Client: This site asks a binder to do two things at once. One part is a helix with an apolar face, edged by polar and positively charged side chains. Beside it runs a strand whose backbone offers polar groups. Grease has to be covered without leaving those polar groups unpaired. These are the two chains.
Target, probable deoxycytidylate deaminase from Agrilus planipennis, possibly one domain of it: MTTARRGSFDVDVHFMGVASLASKQSRDPVTQVGACIVKNNVILGIGYNRMPRNCSHFPWGKNEKDPLKNKHSYVCHAEMIAICNKNSADVKDSTMYVTLFPCNECAKLIVENGIKEVVYQSYKDKPSTDASKLIFDAAGVKYR
Starting binder, a 63-residue minibinder: NAFRKKILRLFRKALKAKSSGKSKEFNKFYSEIIERGFELYEKNGDEDDVRFVLHLLQFISRQ

Structure prediction before any mutation:
Amino acid sequence: MTTARRGSFDVDVHFMGVASLASKQSRDPVTQVGACIVKNNVILGIGYNRMPRNCSHFPWGKNEKDPLKNKHSYVCHAEMIAICNKNSADVKDSTMYVTLFPCNECAKLIVENGIKEVVYQSYKDKPSTDASKLIFDAAGVKYR
Amino acid sequence: NAFRKKILRLFRKALKAKSSGKSKEFNKFYSEIIERGFELYEKNGDEDDVRFVLHLLQFISRQ
């Protein structure tokens, strides 16, 4: 590890570290995602993909015949939870750090809350991600 | 427990460095808390330990 630089690089490493640590709370057996929202170096909300409150017993299954046994019917994404956990804070012009590039549904939430920048760690090449890029580009949200 | 005591010691050092304007020391301690959070998870697999560490990191950010 080098310490040759300070500033925005150190900040990104720290807050992505927070998001990554948050993802360890996820009980999803396949995909664990973490997110945190930051403004002026203050963490406004932290999230990870989880079942809604009081729904922790709901199924994590995928590709089930019965859609009511499929996690996708119930699970909240990390981005959504981070936004919900902002309490009374104003997230306008904030940065979201997230371990996986947002899907199209989360991109809509990000734009509607006035978040101006998304810093991501990994990326899945699929149509929902392409839609997210189109949404961010149209809304002026930076992603890097 | 000994792991949480170690985290609390780093937490106090981070707060002191931040209040004193010592950015380099603050960044070092903040990073160490994050690293210790991963170690606690890997050793115990306890999400309560992760939540404890995250609460401290968020508190520090608000100071």

Consultant: All structures and outcomes here are computed, not measured: each reported effect on binding is a computational interface score, not an experimental result. In the starting model, the binder's helix 2 faces the target helix from H14 to K24. Its helix 3 covers L21 and reaches the target strand at V42 to I46. Binder residues I34, F38, V50, V53 and L54 supply apolar contact, E47 forms a salt bridge with target R27, and Q58 and S61 hydrogen-bond to the backbone of target I43.

Client: Start with Y30S, on helix 2. Y30 packs against target H14. What does losing the ring do?

Consultant: The replacement is favored by the calculation, so this mutant becomes the baseline. S30 hardly meets H14, and S31 loses its hydrogen bond there. Elsewhere, binder F38 now reaches G17, E47 packs on Q25 and R62 on V42. Perhaps the tyrosine's bulk is not needed here, but the contacts don't prove it.

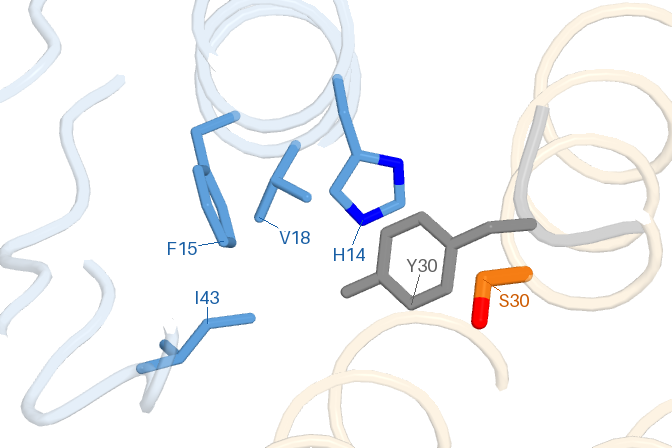
Y30S near target H14, F15, V18 and I43, with the old side chain gray, the new one orange and the target blue. Each close-up shows one of several predicted models, with close polar atoms joined by dashes; the text goes by what most predictions agree on, which may be fewer bonds.

Client: Next, S23E, also on helix 2. S23 has no steady target contact. Does a negative charge matter there?

Consultant: It is predicted to be tolerated, with essentially no change, and the baseline stays. E23 finds no steady partner either, which probably explains the flat result.

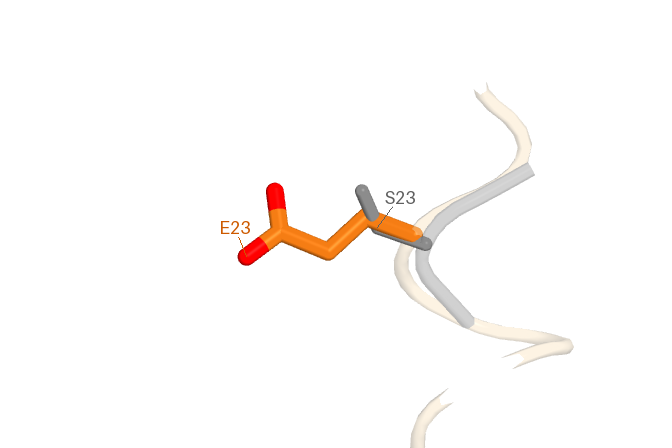
S23E, with no target residue close enough to be drawn.

Client: Consider S31L. In the baseline, S31 only grazes target F9 and H14. Is leucine a better neighbor for them?

Consultant: Alone, it is disfavored by the calculation, and the baseline keeps S31. L31 makes only a glancing contact with H14, while F38 loses G17 and E47 loses its packing on Q25. The likely problem is an apolar side chain that gains little cover.

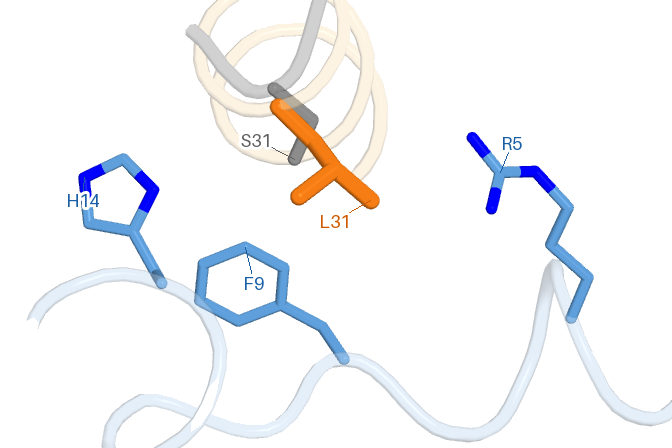
S31L beside target R5, F9 and H14.

Client: Now helix 3, with S61V. S61 packs on target V42 and I43 and hydrogen-bonds to the backbone of I43. Valine is apolar, like those two neighbors.

Consultant: The calculation strongly disfavors it, so S61 stays in the baseline. The model no longer places the binder with confidence, so no new contacts can be read. Valine has no hydroxyl to replace the lost hydrogen bond, which is a plausible cause.

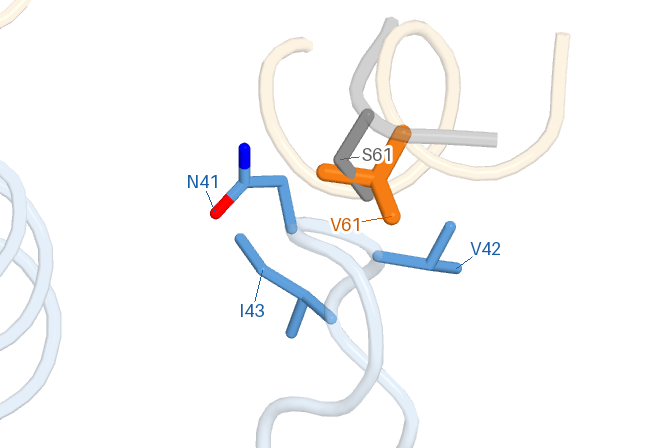
S61V laid onto the earlier design's pose, near target N41, V42 and I43.

Client: Then a triple mutant: N27S, S30F and S61T. N27 packs on target F9, S30 barely meets H14, and S61 has the contacts just described.

Consultant: Together they are predicted to be tolerated, with no real gain or loss, and none is carried forward. S27 gives up F9, while F30 packs on H14 and V18. T61 keeps both the packing and the backbone hydrogen bond, as expected of a side chain that retains a hydroxyl. The separate effects can't be divided up.

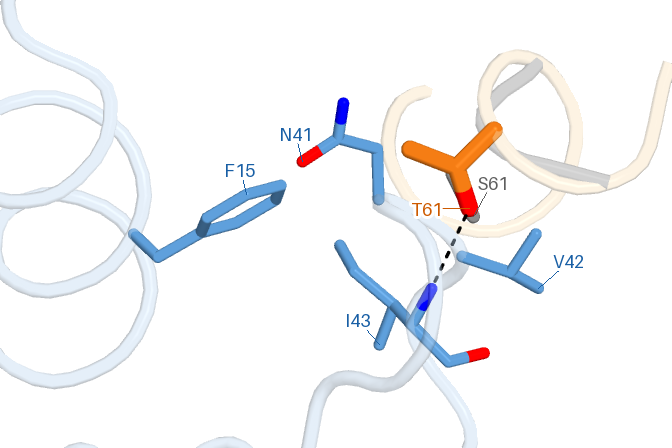
S61T with target F15, N41, V42 and I43.

Client: What about F38I on helix 2? F38 spans target G17, S20, L21 and K24. Isoleucine is still apolar, but it isn't aromatic.

Consultant: It is predicted to be damaging, and F38 remains in the baseline. I38 just brushes L21, and the Q58 hydrogen bond to I43 disappears as well. The smaller side chain probably covers too little of the target helix.

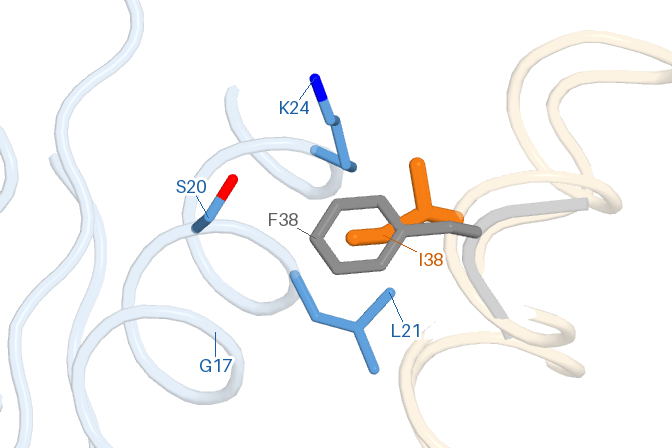
F38I over target G17, S20, L21 and K24.

Client: L54R puts a positive charge on helix 3, where L54 packs against target L21, A22 and I46. Can arginine live there?

Consultant: This one is predicted to be severely damaging, and L54 stays. Confidence in the binder's placement collapses, leaving no contacts to interpret. A charged side chain facing three apolar residues is the likely trouble.

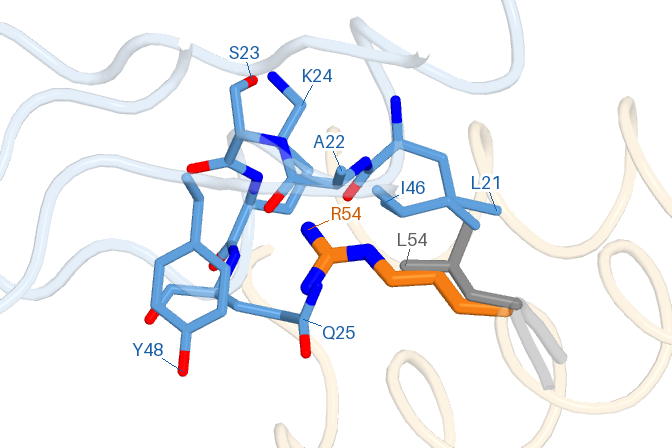
L54R laid onto the earlier design's pose, near target L21, A22, S23, K24, Q25, I46 and Y48.

Client: Back to position 61 with S61K. It exchanges a small hydroxyl side chain, packed on V42 and I43 and bonded to the I43 backbone, for a long charged one.

Consultant: S61K is strongly disfavored by the calculation, so the baseline is unchanged. Again the modelled pose is unreliable. Lysine's length and charge are probably a poor match for the contact with V42 and I43.

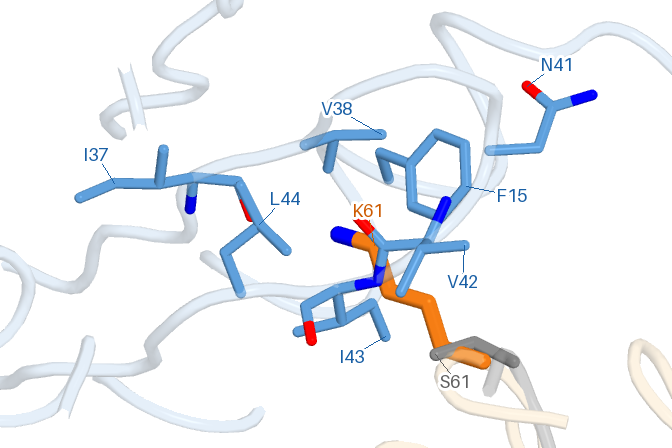
S61K laid onto the earlier design's pose, near target F15, I37, V38, N41, V42, I43 and L44.

Client: Try Q58R, one helical turn before S61. Q58 packs on target I43 and I46 and hydrogen-bonds to the I43 backbone.

Consultant: The replacement is predicted to be tolerated, scoring about level with the baseline, which keeps Q58. R58 still packs on I43 and I46, and its hydrogen bonds move to the backbone of L44 and N85. F38 loses G17. Arginine seems able to stand in because it, too, is polar and long enough to reach the backbone.

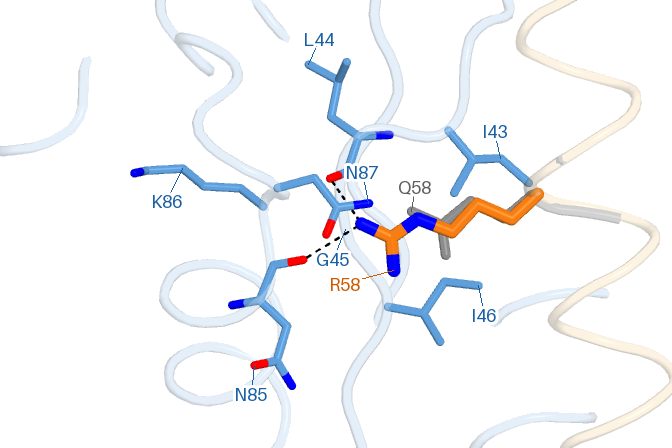
Q58R near target I43, L44, G45, I46, N85, K86 and N87.

Client: Another triple: G37M, R51S and S61I. G37 grazes target L21, R51 grazes Q25, and S61 packs on V42 and I43 and bonds to the I43 backbone.

Consultant: The calculation comes down heavily against the trio, and the baseline stands. No dependable pose emerges. I61 lacks a hydroxyl, just as V61 does, so it is a reasonable suspect, but this mutant can't separate it from the other two.

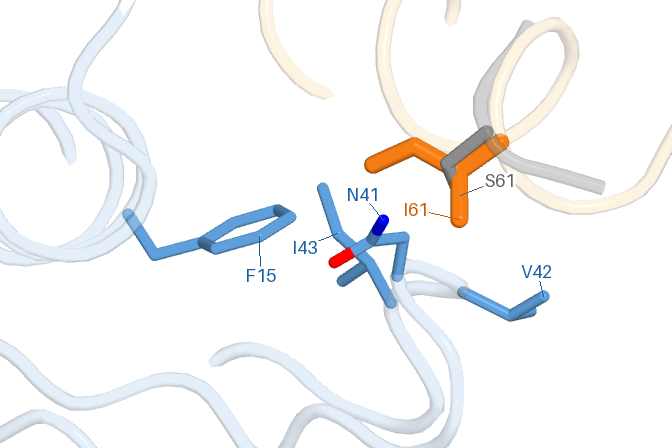
S61I laid onto the earlier design's pose, near target F15, N41, V42 and I43.

Client: And I34V, G37Q and Q58I together? I34 packs on target H14, G37 lightly touches L21, and Q58 supplies packing on I43 and I46 and a hydrogen bond to the I43 backbone.

Consultant: That combination is predicted to be very damaging, and nothing is carried forward. The binder's position becomes uncertain. Isoleucine at 58 can't make the side-chain hydrogen bond, which may contribute, but the blame can't be assigned among the three.

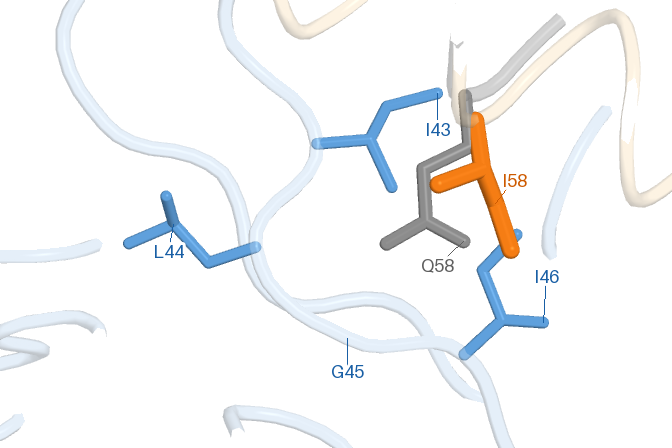
Q58I laid onto the earlier design's pose, near target I43, L44, G45 and I46.

Client: Three on helix 3, then: L54F, L57Q and Q58N. L54 packs on L21, A22 and I46, L57 skims V18 and I43, and Q58 is as before.

Consultant: Strongly disfavored, so the baseline keeps all three originals. The model offers no trustworthy contacts. The set changes size at 54, polarity at 57 and reach at 58, and any of these could be responsible.

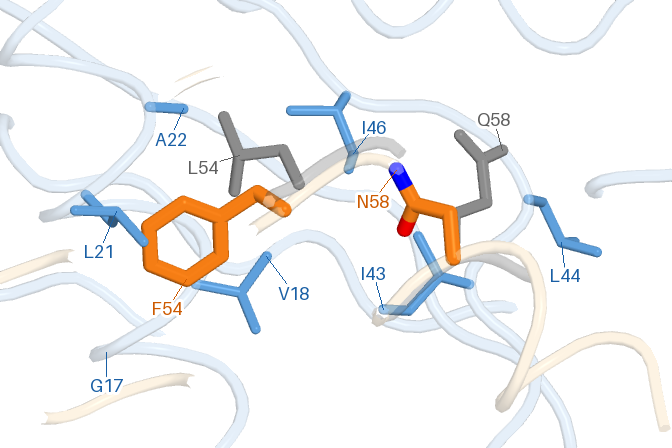
L54F and Q58N laid onto the earlier design's pose, near target G17, V18, L21, A22, I43, L44 and I46.

Client: Take R51Q by itself. R51 only brushes target Q25. Does its charge count?

Consultant: Apparently not: the replacement is predicted to be tolerated, with no meaningful shift, and the baseline keeps R51. Q51 touches Q25 just as lightly, though R62 loses V42. So slight a contact probably has little influence.

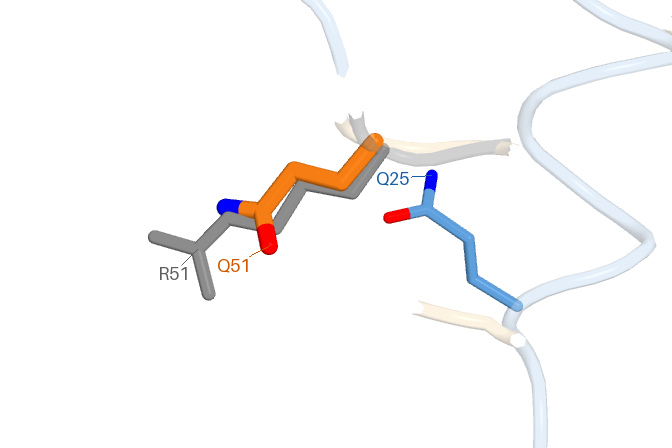
R51Q beside target Q25.

Client: Now S31A, I34Q and R62Y. S31 lightly meets F9 and H14, I34 packs on H14, and R62 packs on V42.

Consultant: As a set, they are predicted to be highly damaging, and the baseline is kept. The pose can't be trusted. Q34 puts a polar group where an apolar one packs, a possible cause that this mutant doesn't isolate.

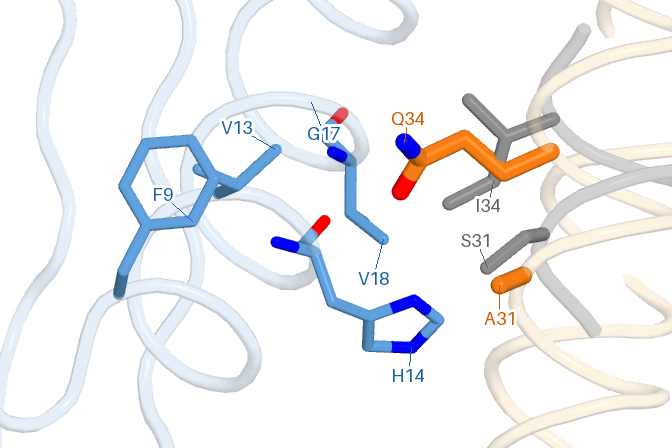
I34Q and S31A near target F9, V13, H14, G17 and V18.

Client: Position 51 again, with R51T: shorter, uncharged and still polar, in place of an arginine that hardly touches Q25.

Consultant: It is tolerated according to the prediction, roughly matching the baseline, which doesn't change. T51 gains a hydrogen bond to Q25, yet the predicted binding barely responds. This polar edge seems to add little.

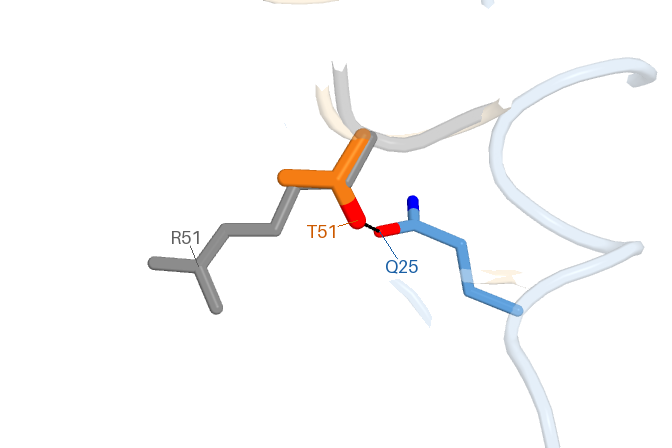
R51T beside target Q25.

Client: F38S removes the aromatic ring from G17, S20, L21 and K24 and leaves a small polar group. How does that fare?

Consultant: The calculation disfavors it, so F38 remains. S38 only skims L21. The simplest inference is lost apolar cover over the target helix, in line with F38I.

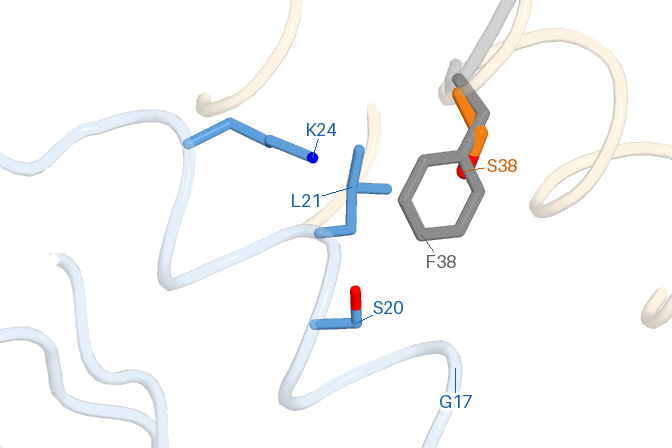
F38S over target G17, S20, L21 and K24.

Client: R51D reverses the charge next to Q25. Is that a step too far?

Consultant: No, it is predicted to be tolerated, about even with the baseline, which retains R51. D51 hydrogen-bonds to Q25, while F38 loses G17. Since Q25 is uncharged, reversing the binder's charge may matter little here.

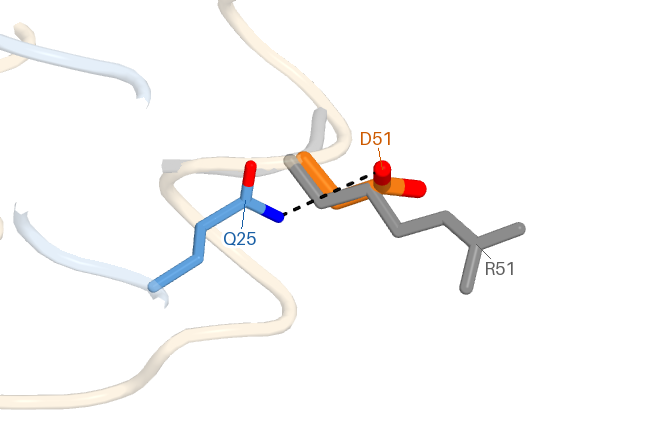
R51D beside target Q25.

Client: Next, S31L, I34L and S61T in one mutant. S31 grazes F9 and H14, I34 packs on H14, and S61 packs on V42 and I43 and bonds to the I43 backbone.

Consultant: This set is predicted to be advantageous, and all three replacements enter the baseline. L31 now packs on F9 and H14, and L34 spreads over H14, G17, V18 and L21. T61 keeps its packing and hydrogen bond. F38 loses K24, and R62 loses V42. Broader apolar cover is the likely gain, but the credit belongs to the set, since S31L alone is disfavored.

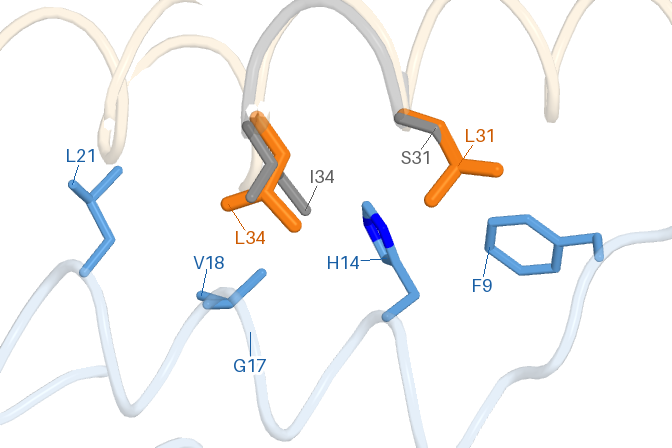
I34L and S31L near target F9, H14, G17, V18 and L21.

Client: Which sequence, then, is the best overall?

Consultant: It is the starting design with Y30S, S31L, I34L and S61T, and it is predicted to be far better than the start.
Best design: NAFRKKILRLFRKALKAKSSGKSKEFNKFSLEILERGFELYEKNGDEDDVRFVLHLLQFITRQ

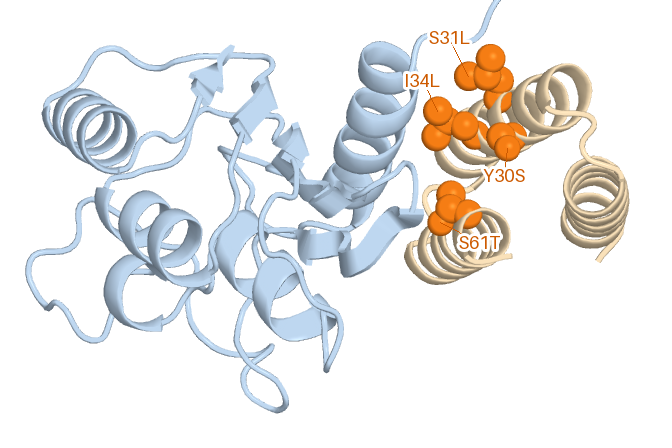
The whole final complex, target pale blue and binder pale orange, with the side chains that differ from the start as orange spheres.

Client: What does this target want from a binder?

Consultant: The predictions favor apolar cover on the target helix and polar reach at the strand. At 38, keep phenylalanine, as both isoleucine and serine lose out. At 54, keep leucine: arginine is badly damaging, and phenylalanine appears only in a failed set. Leucines at 31 and 34 look useful together, alongside T61, but leucine at 31 alone does not.

At 61, use a small side chain with a hydroxyl, serine or threonine, and avoid valine and lysine; isoleucine is suspect. At 58, glutamine or arginine can reach the target's backbone, while isoleucine and asparagine occur only in failed sets. Glycine at 37 is best left alone for now, because both of its replacements sit in failed sets too.

Position 30 doesn't need a large ring. Positions 23 and 51 are permissive, so they are poor places to look for predicted gains. Y41, E47, V50 and V53 are never varied; their contacts with K24, R27, L21 and Q25 argue for keeping them, but that remains untested even in the calculation. Above all, avoid putting charge against the L21, A22 and I46 patch, or giving up the hydroxyl that meets I43.